# Changing an antibody Fv against a Hamiltosporidium Sm-like protein

The target is a putative U6 snRNA-associated Sm-like protein from Hamiltosporidium, possibly a single domain of it.

Target sequence: MYPLTLIRISKGKNIEVELKNNDIYEGQLIECDLLMNMHLSTVVVKSLSKDPYFLEDCFLKGSVIKFVKLKENAMNKQEILEKRSQKNKVK

Starting Fv, with heavy (H:) and light (L:) chains each numbered sequentially: VH: EVKLVESGGGLVKPGGSLKLSCAASGFTFDSYSMSWVRQTADKRLEWVASIFIRGFTRYSGSVKGRFTISRDIARNILYLQMSSLRSEDTAMYYCARSDQYTFALDYWGQGTLVTVSA VL: DVVVTQTPLSLPVSLGDQASISCRSSQSLLNGFGRLKLEWYLQKPGQSPKLLIYKASDRASGVPDRFSGSGSGTDFTLKISRVEAEDLGVYYCFQSLQGPRTFGGGTKLEIK

In silico complex, binder last:
């Protein structure tokens, strides 16, 4: 699982969340708290046994999440933030 | 600057069809959900339909099966195809943009009038 | 369907008065993250509606701080601390928690 900081900077981006039951939720990350509870919007739910379906909003408990897959742009943001943090800590 | 301009309203007979357009500018069009909201002569507002990013749609019960919301991403145009029109569909039709996070209708166009009358 | 009911339907005031508009929802408007999915819109004469308040209490960009929203799960209030002439129009609450999303019936603010 990615560091929580990396997930939280993906706010506003489309992310993919795999639950412990193996369902895949793809949607826009609206909020993620310190317990990894998530609010996703505009979500497609994919399951091995059912046709995909659309949810306007989805609220996931961190305890049901197995994996979070971030987009390449979110990883680039983390690298930029780490560079800025290093500059600020030069003192 | 965000700008929304509706067009295509007019007079149509019951049972007829009409296609409304909303030209959008000043924002990344495919990154926002968009809605149609209508206002009847008594000033009541009614949400009509929304199109979400990636093309998912939702409709009010009063228009489901008769209206289709769509958009042309390349041209930045939102559409409302109205079919089987009824007198109760007479209203000023607004397009509105949803904020990416709260989904509040943060920008509205000026509206286009649809009159359904024999 | 979630019904939102506004009171009063008409609110005559003098300039400088405090104004208060009520919106009651038939169901709680809290989402799964504890956010209140209630908005307020103002339609000035001859104009389209404009967003004033979202999440029950947060002011939209450019909205003066004399406008304040408050509320709990089902009961919501919009207050104007000192009414100015530019505040005239019809105020609508709007629940955006569940489809179909629904507007209140409107409250016309008018100067005596």
């Amino acid at each position: 699982m990615y560091p929580l900081t990396l997930i939280r900077i993906s706010k506003g981006k489309n992310i993919e969340v795999e639950l412990k039951n193996n369902d895949i939720y793809e949607g826009q990350l609206i909020e993620c708290d310190l317990l990894m509870n998530m609010h996703l919007s505009t979500v497609v739910v994919k399951s091995l046994s059912k046709d995909p379906y659309f949810l306007e909003d989805c609220f996931l408990k961190g305890s049901v999440i197995k994996f979070v897959k971030l987009k390449e742009n979110a990883m680039n943001k983390q690298e930029i933030l780490e560079k800025r943090s290093q500059k600020n800590k030069v003192k | 600057e965000v700008k929304l301009v509706e067009s295509g309203g007019g007079l149509v007979k019951p049972g007829g069809s009409l296609k409304l357009s909303c030209a959008a500018s000043g924002f990344t069009f495919d990154s926002y959900s968009m809605s149609w909201v209508r206002q009847t002569a008594d000033k009541r507002l009614e949400w009509v339909a929304s199109i979400f990013i990636r093309g998912f749609t939702r409709y009010s019960g009063s228009v489901k099966g008769r209206f289709t919301i769509s958009r042309d991403i390349a041209r930045n145009i939102l559409y409302l195809q109205m079919s089987s029109l009824r007198s109760e569909d007479t209203a000023m039709y607004y397009c509105a943009r949803s904020d990416q996070y709260t989904f509040a209708l943060d920008y509205w166009g000026q509206g286009t009038l649809v009159t359904v009358s024999a | 369907d979630v019904v939102v009911t506004q009171t009063p339907l008409s609110l005559p005031v003098s300039l400088g008065d405090q104004a208060s508009i009520s919106c009651r929802s038939s169901q709680s408007l809290l989402n799964g993250f504890g956010r209140l999915k209630l908005e307020w819109y103002l339609q000035k004469p001859g104009q389209s509606p404009k967003l004033l308040i979202y999440k029950a209490s947060d002011r939209a960009s450019g909205v003066p701080d004399r406008f304040s929203g408050s509320g709990s799960g089902t009961d919501f209030t919009l207050k104007i601390s000192r009414v100015e002439a530019e505040d005239l129009g019809v105020y609508y609450c709007f629940q955006s928690l569940q489809g179909p999303r629904t507007f209140g019936g409107g409250t016309k603010l008018e100067i005596k």

All structures and binding outcomes here are computed predictions, not laboratory measurements.

## L:R35Y/L:R101P

L:R35Y/L:R101P is predicted to bind far worse than the starting design, which serves as the reference. In the reference, L:R35 in CDR-L1 forms a salt bridge with target E31, and L:R101 in CDR-L3 forms another with target E56. The variant cannot be placed reliably on the target. Losing the positive charges is a plausible cause, and proline may also distort its loop.

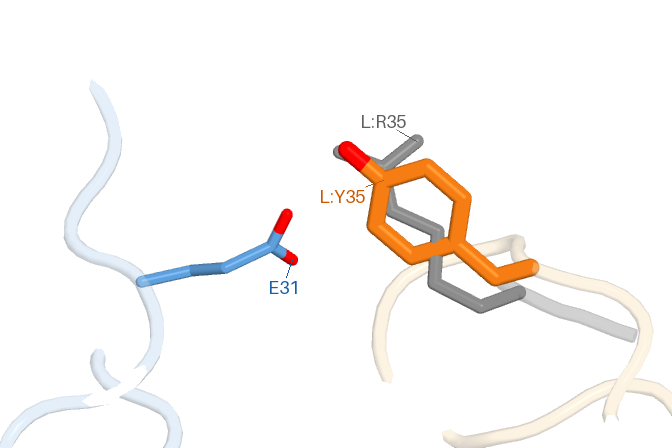
L:R35Y near target E31, overlaid on the reference pose, with the old side chain gray, the new one orange and the target blue. The close-ups each come from a single predicted structure, whose polar contacts are dashed; the description keeps to bonds found in a majority of the models.

## H:F52Q/L:G32M

Computed binding goes down sharply with H:F52Q/L:G32M. The H:F52 ring in CDR-H2 rests against target F54 and E56, while L:G32 in CDR-L1 only grazes target F59. Glutamine may be too polar or methionine too bulky, but without a dependable pose neither idea can be checked.

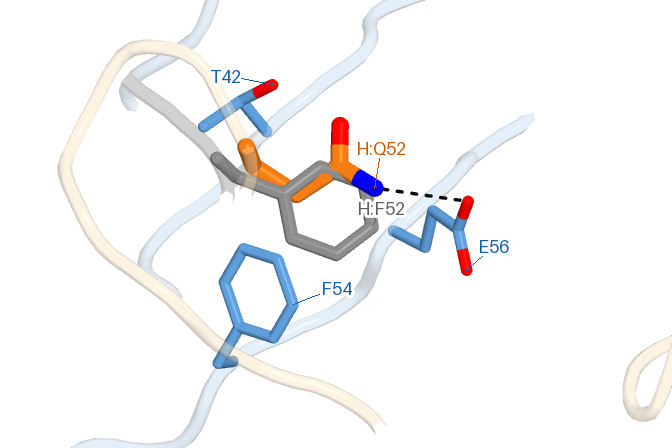
H:F52Q with target T42, F54 and E56.

## H:R54K/L:G32R

H:R54K/L:G32R is expected to reduce affinity greatly, and its binding geometry is uncertain. H:R54 in CDR-H2 pairs with target E26 and hydrogen-bonds to the backbone of target T42. Lysine keeps the charge but may lack the reach to do both. Alternatively, there may be no room for arginine at L:32.

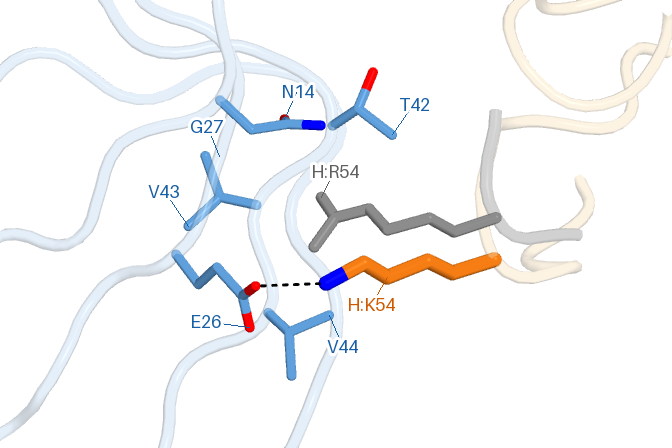
H:R54K with target E26, T42 and their neighbors.

## H:F56L/H:R58M

H:F56L/H:R58M is predicted to impair binding severely. In CDR-H2, H:F56 lies against target V44 and F54. H:R58 leans on target F54 and E56, hydrogen-bonding to the backbone of the former and forming a salt bridge with the latter. No reliable pose emerges, perhaps because leucine covers less surface and methionine cannot replace the polar contacts.

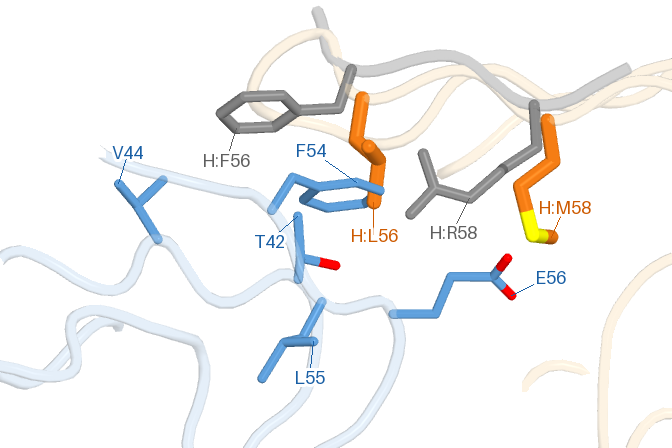
H:F56L/H:R58M overlaid on the reference pose near target V44, F54 and E56.

## H:F52V/L:F33Y

With H:F52V/L:F33Y, the Fv is predicted to bind much more weakly and has no well-defined placement. L:F33 in CDR-L1 nestles among target E31, D33, N37, M38, H39 and F59, where an added hydroxyl may fit poorly. Valine at H:52 may also be too short to reach target F54 and E56.

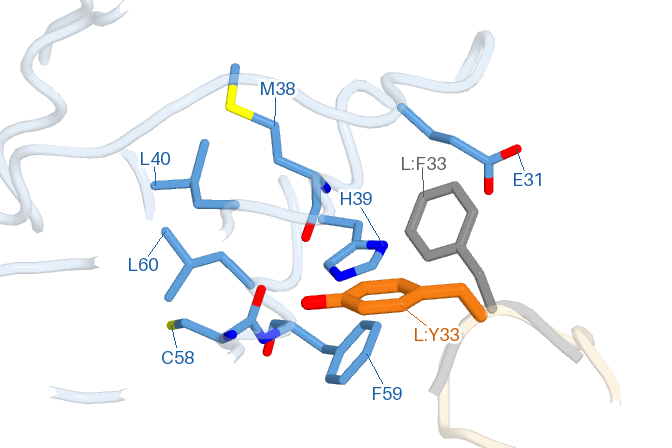
L:F33Y overlaid on the reference pose near target E31, M38, H39 and F59.

## H:R54N

H:R54N alone sends computed binding steeply down. Although the variant's contacts are uncertain, short, neutral asparagine cannot keep the salt bridge to target E26 and probably misses the backbone of target T42. Unlike the paired changes, this one isolates H:54 as a sensitive position.

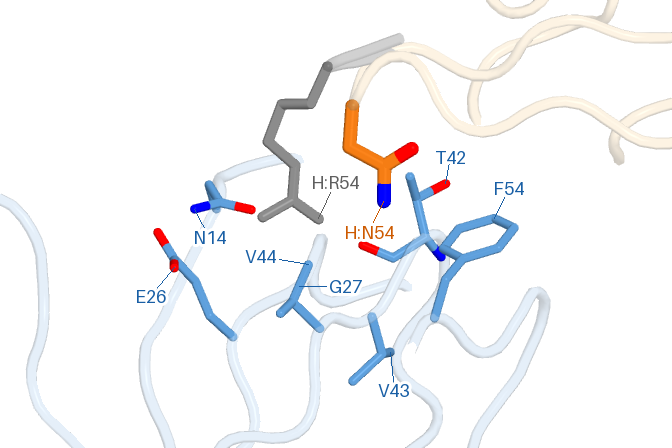
H:R54N overlaid on the reference pose near target E26 and T42.

## H:R58T/L:G32L

A large reduction in affinity is expected from H:R58T/L:G32L, which yields no trustworthy complex. Threonine gives up the salt bridge to target E56 and probably the contacts with target F54. Leucine at L:32 could separately disturb a loop shape that depends on glycine.

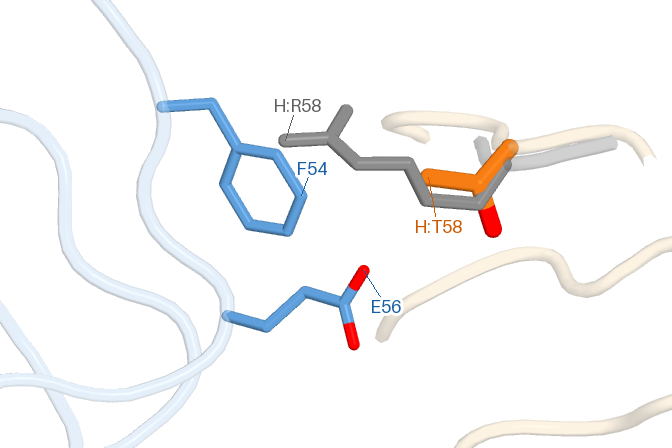
H:R58T overlaid on the reference pose beside target F54 and E56.

## H:R54G/H:R58F

H:R54G/H:R58F is predicted to bind far worse. Its pose is unresolved, but neither new residue can form the salt bridges the arginines make to target E26 and E56. Given the H:R54N result, losing H:R54 may be explanation enough. The starting design remains the reference.

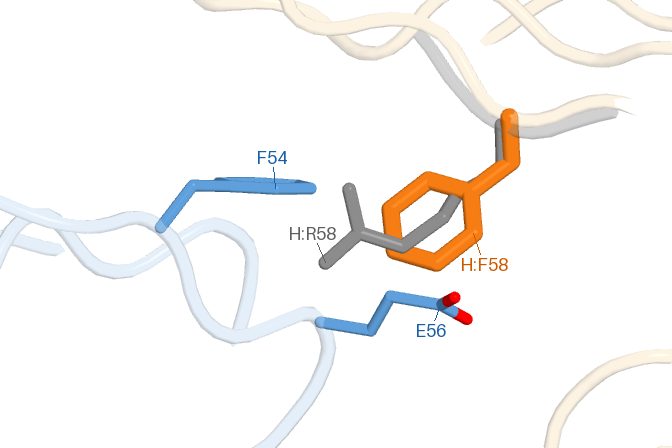
H:R58F overlaid on the reference pose beside target F54 and E56.

## H:I53L/L:G99T

H:I53L/L:G99T is predicted to improve binding. In CDR-L3, L:G99 has no consistent target contact, whereas threonine hydrogen-bonds to target E56. In CDR-H2, H:I53 sits against target T42 and leucine only brushes it, but neighboring H:R54 gains a hydrogen bond to the backbone of target E26.

The new bonds plausibly outweigh the looser packing, although neither change can be credited alone. Both are carried forward in the new reference.

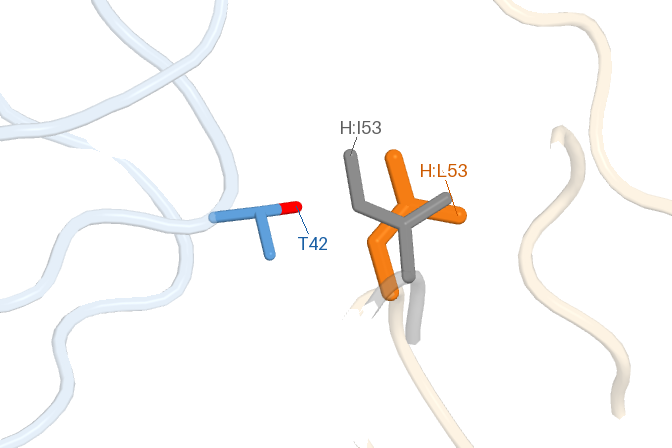
H:I53L beside target T42.

## H:Q100Y

H:Q100Y is expected to reduce affinity and is not kept. The CDR-H3 glutamine only skims target Q28 and I30, while tyrosine settles against target G12 and Q28. This closer contact does not explain the decline, and it shows that added packing need not help.

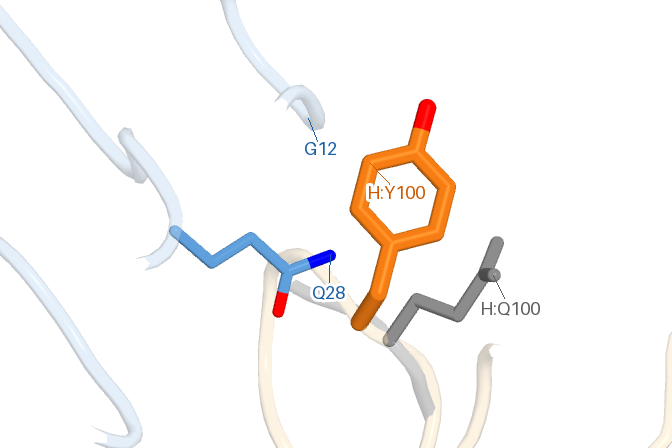
H:Q100Y with target G12 and Q28.

## H:F52L

Computed binding is essentially unchanged by H:F52L. Leucine keeps the packing against target F54 and E56, suggesting that an aromatic ring is not required here. Nearby, H:R58 loses its hydrogen bond to the target F54 backbone and its packing against target E56, with no evident net cost. The reference retains phenylalanine.

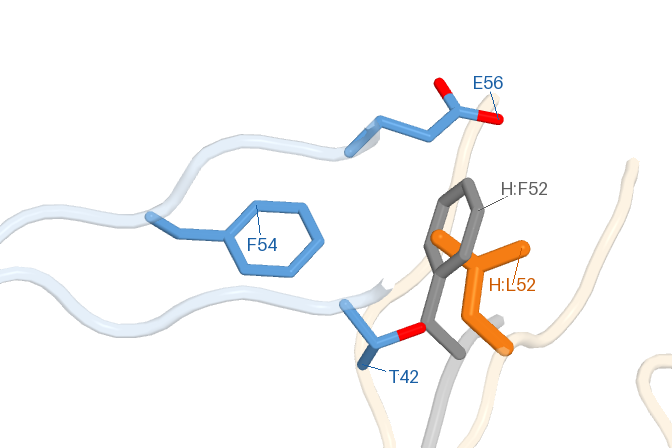
H:F52L with target T42, F54 and E56.

## H:F103R

The H:F103R variant is predicted to bind much more tightly. Phenylalanine at this CDR-H3 position simply rests against target S41. Arginine lies along target E56, hydrogen-bonds to its backbone and to target T42, and forms a salt bridge with target D57.

A long, positively charged hydrogen-bond donor appears to suit this acidic patch far better than a nonpolar ring. The variant becomes the reference.

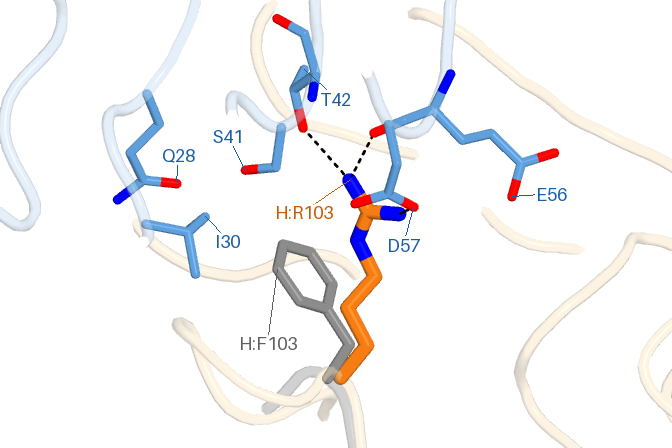
H:F103R with target S41, T42, E56 and D57.

## H:Y101G

H:Y101G is predicted to impair binding, so tyrosine stays. Its ring extends from CDR-H3 over target K11, G12 and I30, whereas glycine makes only glancing contact with I30. H:R103 also loses its hydrogen bond to target T42, suggesting that tyrosine both covers surface and steadies the loop.

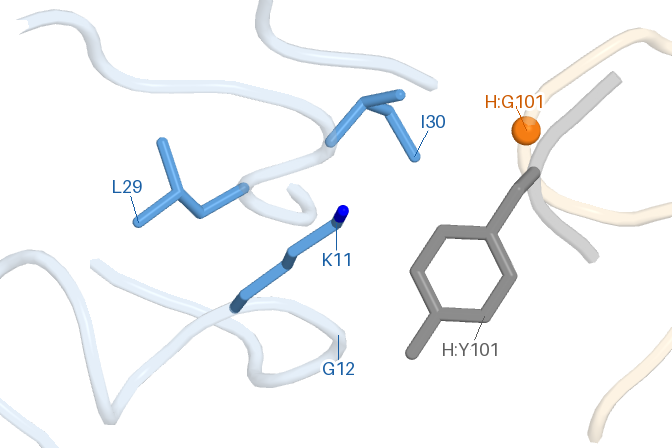
H:Y101G with target K11, G12, L29 and I30.

## H:Y101I/L:F33V

Computed binding falls far below the reference with H:Y101I/L:F33V, and no convincing pose is found. Both aromatic rings give way to smaller, β-branched side chains. These probably cannot reproduce the broad contacts of H:Y101 around target K11 and I30, or of L:F33 around target H39 and F59.

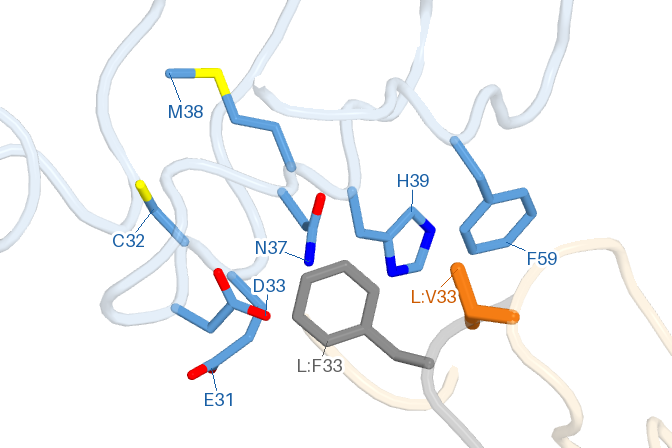
L:F33V with target E31, C32, D33, N37, M38, H39 and F59.

## L:F33N

L:F33N is predicted to bind much more weakly and is set aside. In the reference, phenylalanine fits against target E31, C32, D33, N37, M38, H39 and F59. Asparagine hydrogen-bonds to E31 but keeps only the packing against F59.

Elsewhere, H:L53 gains packing against target T42, but H:R58 and H:R103 lose theirs against target E56, and H:R103 loses its hydrogen bond to T42. The ring may therefore help seat the whole Fv, a role the new hydrogen bond does not appear to fill.

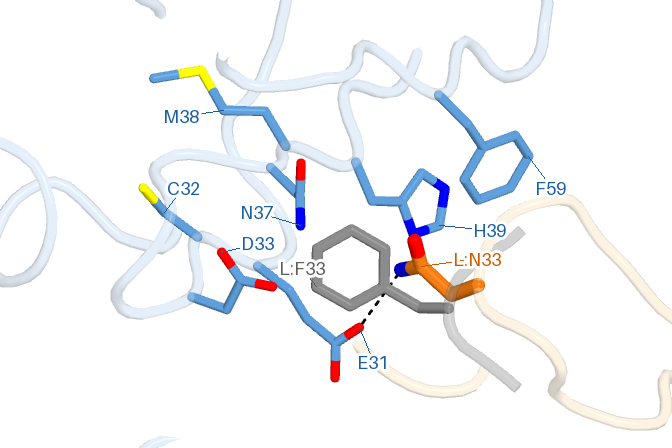
L:F33N with target E31, C32, D33, N37, M38, H39 and F59.

## H:I53L/H:F103R/L:G99T

The best design overall carries H:I53L/H:F103R/L:G99T. It is predicted to bind far better than the starting Fv, with moderate confidence in the modelled interface.

Final sequence: VH: EVKLVESGGGLVKPGGSLKLSCAASGFTFDSYSMSWVRQTADKRLEWVASIFLRGFTRYSGSVKGRFTISRDIARNILYLQMSSLRSEDTAMYYCARSDQYTRALDYWGQGTLVTVSA VL: DVVVTQTPLSLPVSLGDQASISCRSSQSLLNGFGRLKLEWYLQKPGQSPKLLIYKASDRASGVPDRFSGSGSGTDFTLKISRVEAEDLGVYYCFQSLQTPRTFGGGTKLEIK

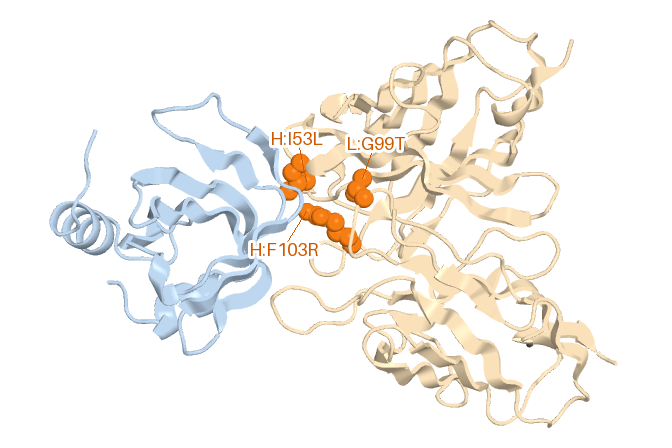
The final complex, with the target pale blue, the binder pale orange and the side chains of H:I53L/H:F103R/L:G99T as orange spheres.

## What the target wants from a binder

The predictions favor arginines facing the target's acidic residues: H:R54 at E26, H:R103 at D57, H:R58 at E56 and L:R35 at E31. The heavy-chain arginines also hydrogen-bond to the target backbone. Single changes support H:R54 and H:R103, while the case for the others rests on contacts and paired changes. The small donor L:T99, also facing target E56, is favored together with H:L53.

For packing, the predictions favor phenylalanine at L:33, against the target surface around H39 and F59, and tyrosine at H:101, over target K11, G12 and I30. L:N31 adds contact with target F59. Hydrophobic side chains at H:52 and H:56 cover target F54, with leucine an acceptable alternative at H:52.

The predictions argue against removing the interface arginines, shrinking L:F33 or H:Y101, or placing tyrosine at H:100. Keeping L:G32 is also prudent, although its larger replacements appear only alongside other changes that could explain the predicted losses.